# Mutations in a nanobody against an Amphi-Trp domain

The starting design was a 121-residue nanobody (VHH) directed at an Amphi-Trp domain-containing protein from Actinomycetota. Both chains are numbered sequentially, without an antibody numbering scheme.

Target: MSEKLFEHESEESMSREQAAARLRDLADALERQNKVRVQSSETDVVVDVPDHVGYEYEIEVKQGGKSEIEVKIFWK

Starting design: QVQLQESGGGLEQPGGSLRLSCATSGVDIDLLIVGWYRQAPGKQRELVATFSNVGRTKYADFVEGRFTISRDNAKNTVYLQMNGLRPEDTAVYYCHAAEFVLSRGSFYHYWGQGTQVTVSS

The nanobody sat across a target helix and the adjoining strand. In CDR3, F100 and F107 lay on the helix around target D25 and A29, L102 paired with the strand at target R37, and E99 formed a salt bridge with that arginine. CDR1 and CDR2 gathered around the helix end and the turn beyond it, target E31 to K35.

All structures and effects on binding were computed, not measured. Each mutant was compared with the baseline, the best design up to that point. Mutated positions are always the nanobody's.

## V54->R

V54->R was expected to weaken the complex. In CDR2, V54 had packed against target R32, Q33 and N34, whereas the mutant could not be placed with confidence. A long, positive side chain may be unwelcome beside the target's own arginine.

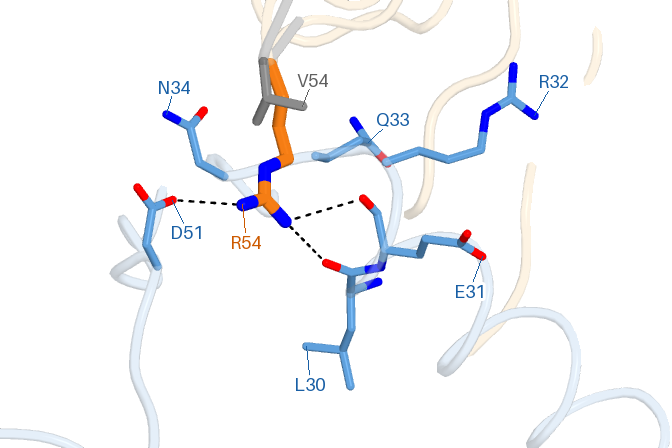
V54->R near target R32, Q33 and N34, with the old side chain gray, the new one orange and target residues blue. Throughout, dashed lines are the polar contacts of just the one model drawn; the text follows the consensus of the predictions, so the two can differ.

## V54->W

Here V54->W lowered predicted binding, and no reliable pose emerged. Tryptophan is hydrophobic like valine but much larger, so the two mutants together suggested limited room at the target's turn.

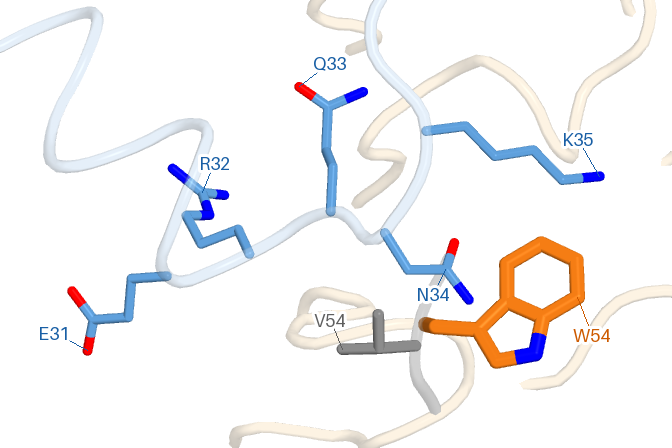
V54->W beside target R32, Q33 and N34.

## F100->G

Modelled binding under F100->G was severely impaired. The CDR3 phenylalanine had covered target D25, L26 and A29, and without it the pose became uncertain. Glycine probably left this helical patch uncovered while loosening the loop.

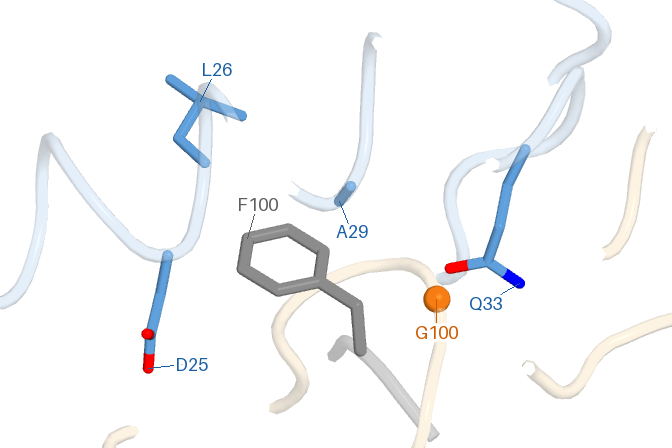
F100->G laid onto the earlier design's pose, with target D25, L26 and A29.

## F100->R

For F100->R, predicted binding worsened sharply, with no dependable placement. Arginine could in principle pair with target D25, but its charge seemed a poor replacement for a ring over nonpolar L26 and A29.

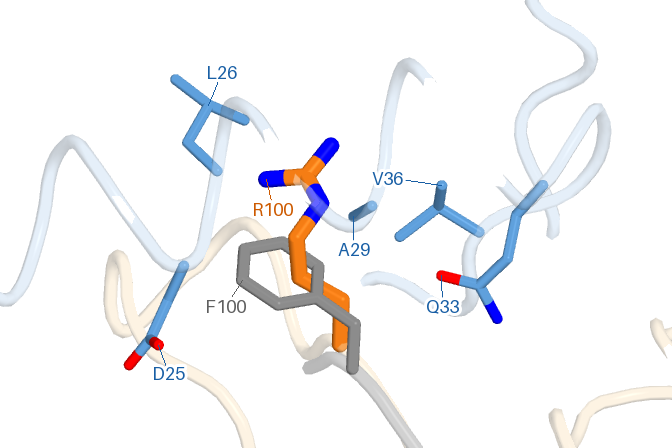
F100->R with target D25, L26 and A29.

## F100->Q

F100->Q was expected to weaken the complex greatly, and its pose was also unresolved. Glutamine is neutral, so charge alone could not account for the losses here. The missing flat, hydrophobic surface was a likelier common cause.

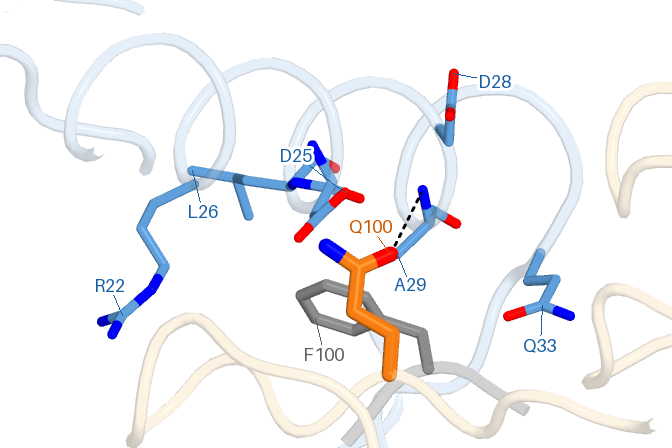
F100->Q among target D25, L26, D28 and A29.

## R56->Q

Here R56->Q kept predicted binding about steady. The CDR2 salt bridge to target E31 gave way to glancing contact with E31 and R32, while nanobody T50 gained a hydrogen bond to R32. The bridge appeared dispensable or compensated, and the starting design remained the baseline.

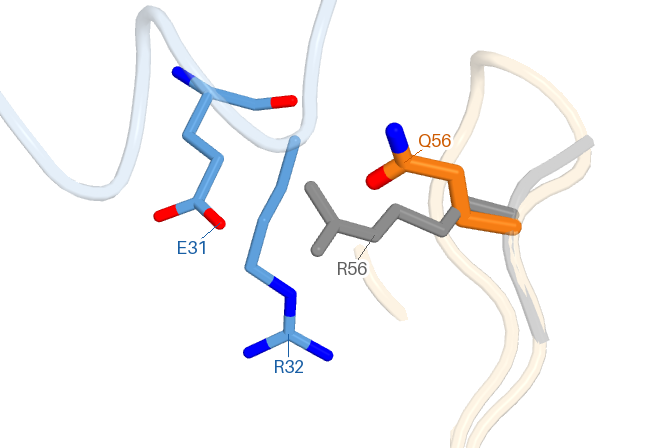
R56->Q facing target E31 and R32.

## F100->Y

Computed binding under F100->Y was greatly improved, and this mutant became the baseline. Tyrosine kept the ring against target D25, L26 and A29, although backbone hydrogen bonds from nanobody L31 to target Q33 and nanobody F107 to target D25 disappeared. The added hydroxyl may suit a partly polar surface, but the contacts did not explain the gain.

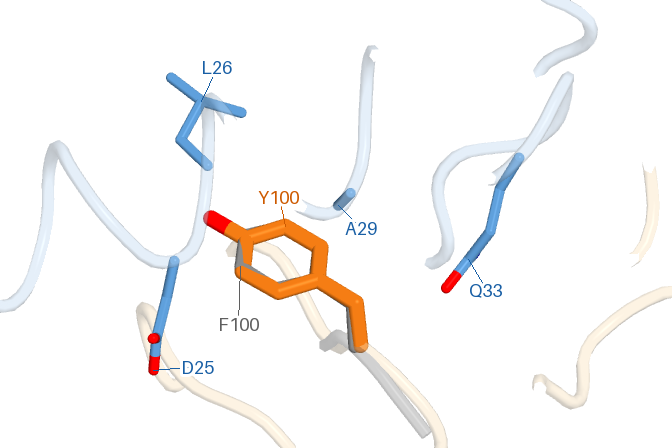
F100->Y against target D25, L26 and A29.

## F51->P

With F51->P, predicted binding improved, and the mutation joined Y100 in the baseline. In CDR2, F51 had made no steady target contact, whereas the P51 backbone hydrogen-bonded to target R32. Nanobody T50 also bonded to R32, and L31 gained packing on target R37. Nanobody N53 lost its bond to the target N34 backbone, and R56 its salt bridge to target E31. Proline restricts backbone geometry and may have set the loop to receive R32.

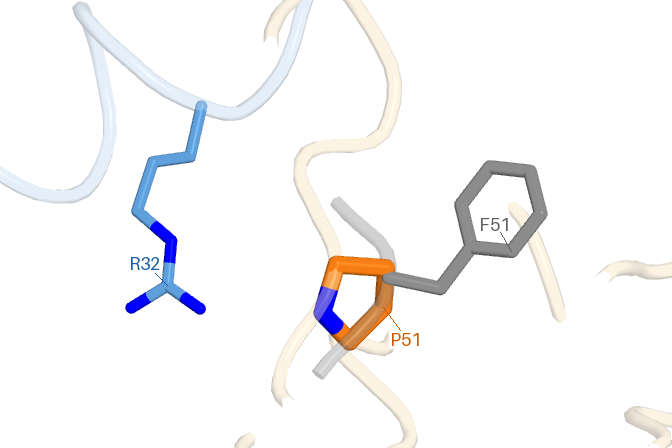
F51->P next to target R32.

## S103->Y

S103->Y was expected to destabilize the complex substantially. The CDR3 serine had hydrogen-bonded to the backbone of target Q39, and the mutant had no trustworthy pose. Tyrosine's hydroxyl sits much farther out, so it probably could not make that close approach to the strand.

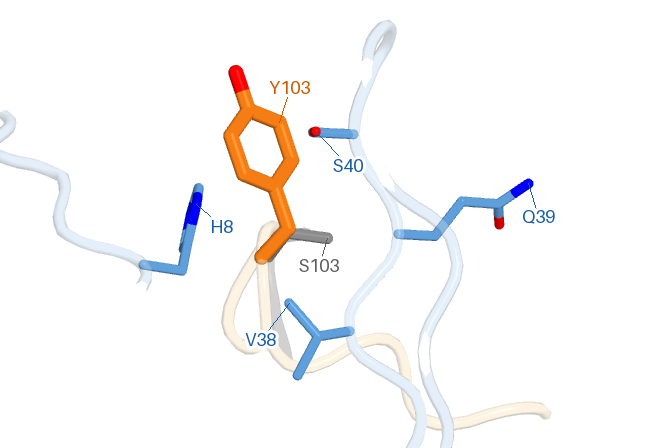
S103->Y near target H8, V38, Q39 and S40.

## G105->N

Here G105->N lowered predicted binding steeply. The CDR3 glycine had only brushed target R22 and D25, while asparagine packed on R22. Nanobody Y100, V101 and S103 also gained packing on target V36, Q39 and H8, respectively. These additions did not explain the loss, which might reflect a loop shape that favors glycine's flexibility.

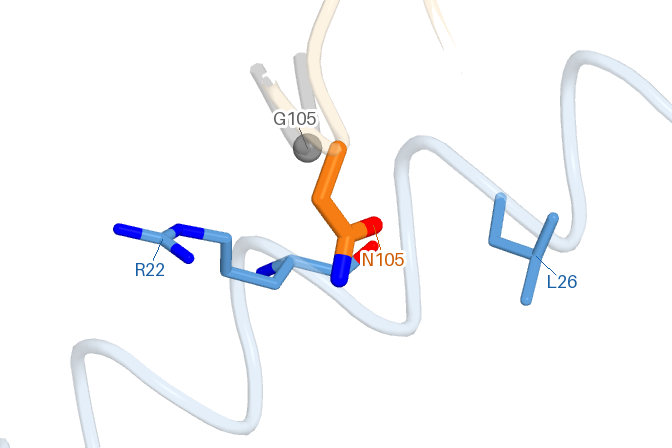
G105->N beside target R22 and L26.

## Y100->M

Modelled binding under Y100->M was badly impaired, and the packing on target D25, L26 and A29 gave way to an uncertain pose. Methionine is hydrophobic but flexible and ringless. Together with the earlier mutants, it pointed to a preference for an aromatic side chain.

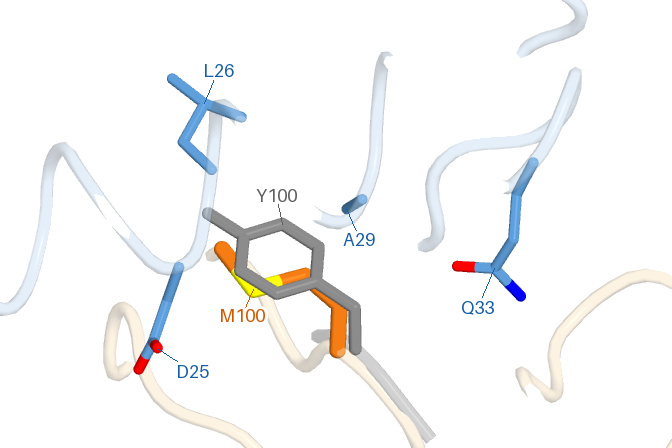
Y100->M over target D25, L26 and A29.

## E99->H

For E99->H, predicted binding held roughly level, and the baseline kept glutamate. Histidine replaced the salt bridge to target R37 with a hydrogen bond and packing, while nanobody V101 gained contact with target Q39. A negative charge therefore seemed optional if R37 still had a partner.

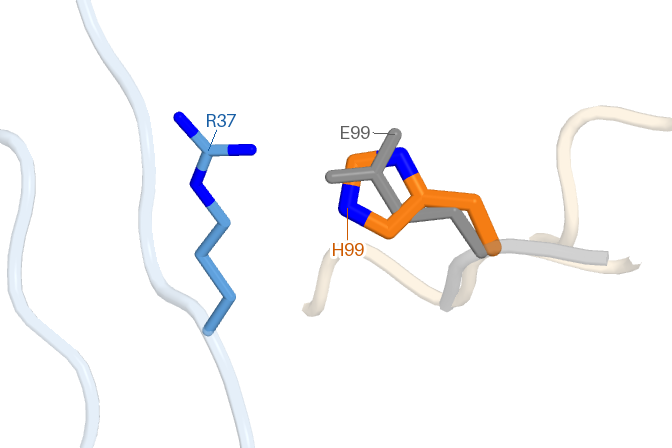
E99->H opposite target R37.

## E99->R

E99->R was expected to weaken the complex markedly, and no convincing pose was found. Unlike glutamate or a largely neutral histidine, arginine would confront target R37 with a like charge, making repulsion a plausible cause.

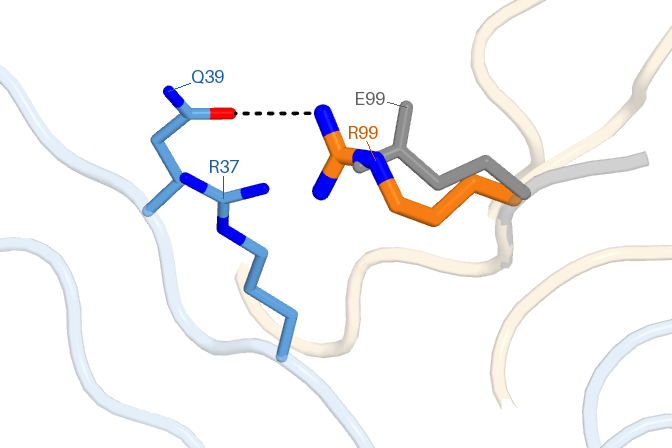
E99->R near target R37 and Q39.

## F107->L

Here F107->L lowered computed binding by a wide margin. The CDR3 ring had rested on target D25, D28 and A29, and the leucine mutant could not be positioned reliably. Leucine retained hydrophobicity but probably lacked the broad face needed to cover the helix.

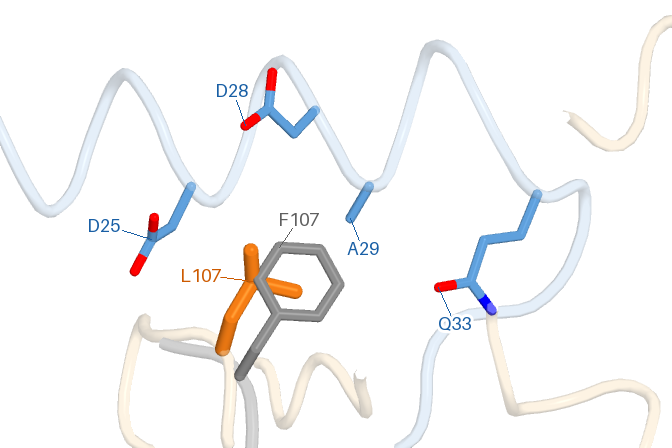
F107->L with target D25, D28 and A29.

## P51->Y

Predicted binding under P51->Y was impaired. The backbone hydrogen bond to target R32 vanished, as did the packing of nanobody L31 on target R37, although nanobody N53 regained its bond to the target N34 backbone. Like the original phenylalanine, tyrosine made no lasting target contact, supporting the idea that proline acted through loop shape.

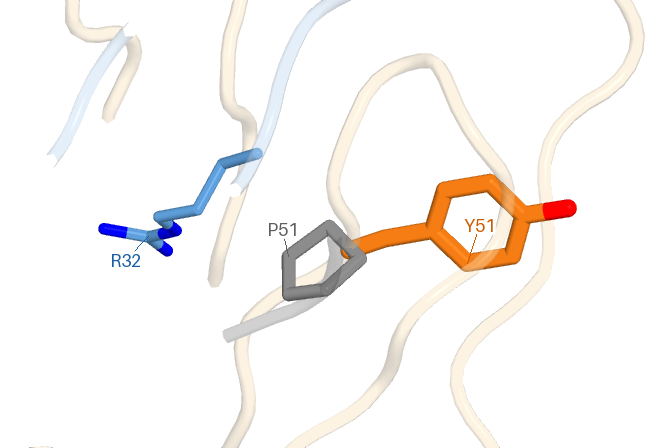
P51->Y next to target R32.

## F107->V

With F107->V, predicted binding worsened drastically, and the pose was again doubtful. Valine is shorter than leucine and even less able to span target D25, D28 and A29. Both mutants suggested that the ring's size or flatness mattered.

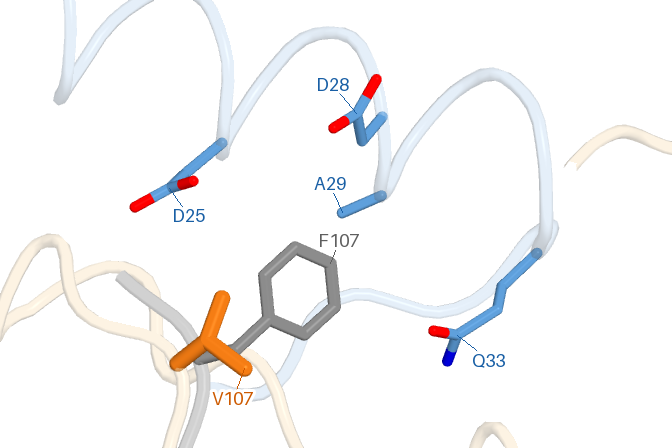
F107->V with target D25, D28 and A29.

## I33->N

I33->N was expected to weaken the complex. In CDR1, isoleucine had packed on target R32 and Q33, but asparagine reached only R32. Nanobody T50 and S52 lost their hydrogen bond and packing, respectively, with R32, and L31 lost its packing on target R37. The hydrophobic side chain may have supported its neighbors as well as touching the target.

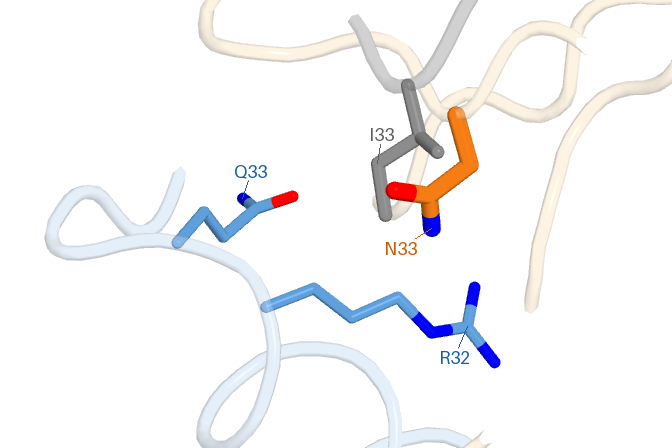
I33->N beside target R32 and Q33.

## The resulting design

The best design overall was F100->Y + F51->P. Its predicted binding was far better than that of the start, although its modelled interface was only moderately confident.

Final design: QVQLQESGGGLEQPGGSLRLSCATSGVDIDLLIVGWYRQAPGKQRELVATPSNVGRTKYADFVEGRFTISRDNAKNTVYLQMNGLRPEDTAVYYCHAAEYVLSRGSFYHYWGQGTQVTVSS

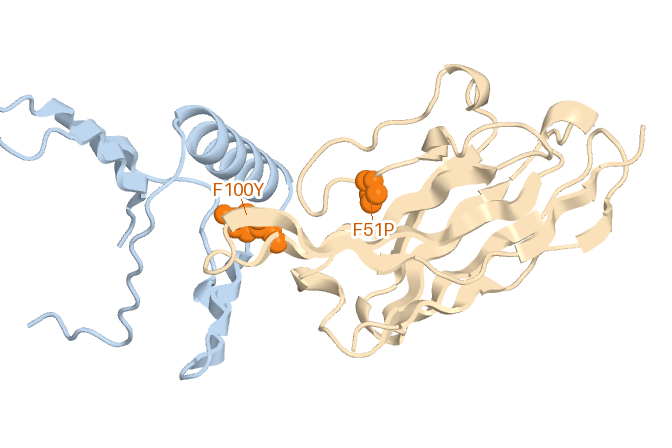
The whole final complex, with the target pale blue, the nanobody pale orange and the side chains of P51 and Y100 as orange spheres.

## What the target wants from a binder

On the target helix, the predictions favored two aromatic side chains: tyrosine at nanobody position 100 over D25, L26 and A29, and phenylalanine at 107 over D25, D28 and A29. Every non-aromatic replacement tried at either position fared far worse.

Around target R32 and Q33, they favored proline at 51, hydrophobic isoleucine at 33 and compact valine at 54. The salt bridge from nanobody R56 to target E31 appeared optional.

Along the target strand, they favored glutamate or histidine at 99 facing R37, and a small serine at 103 bonding to the Q39 backbone. Nanobody L31 and L102 also packed here, with L102 pairing its backbone to R37, but neither was varied.

The predictions argued against positive charge at 99, bulk at 54 or 103, and asparagine in place of I33 or G105. Extra contacts alone did not ensure better predicted binding.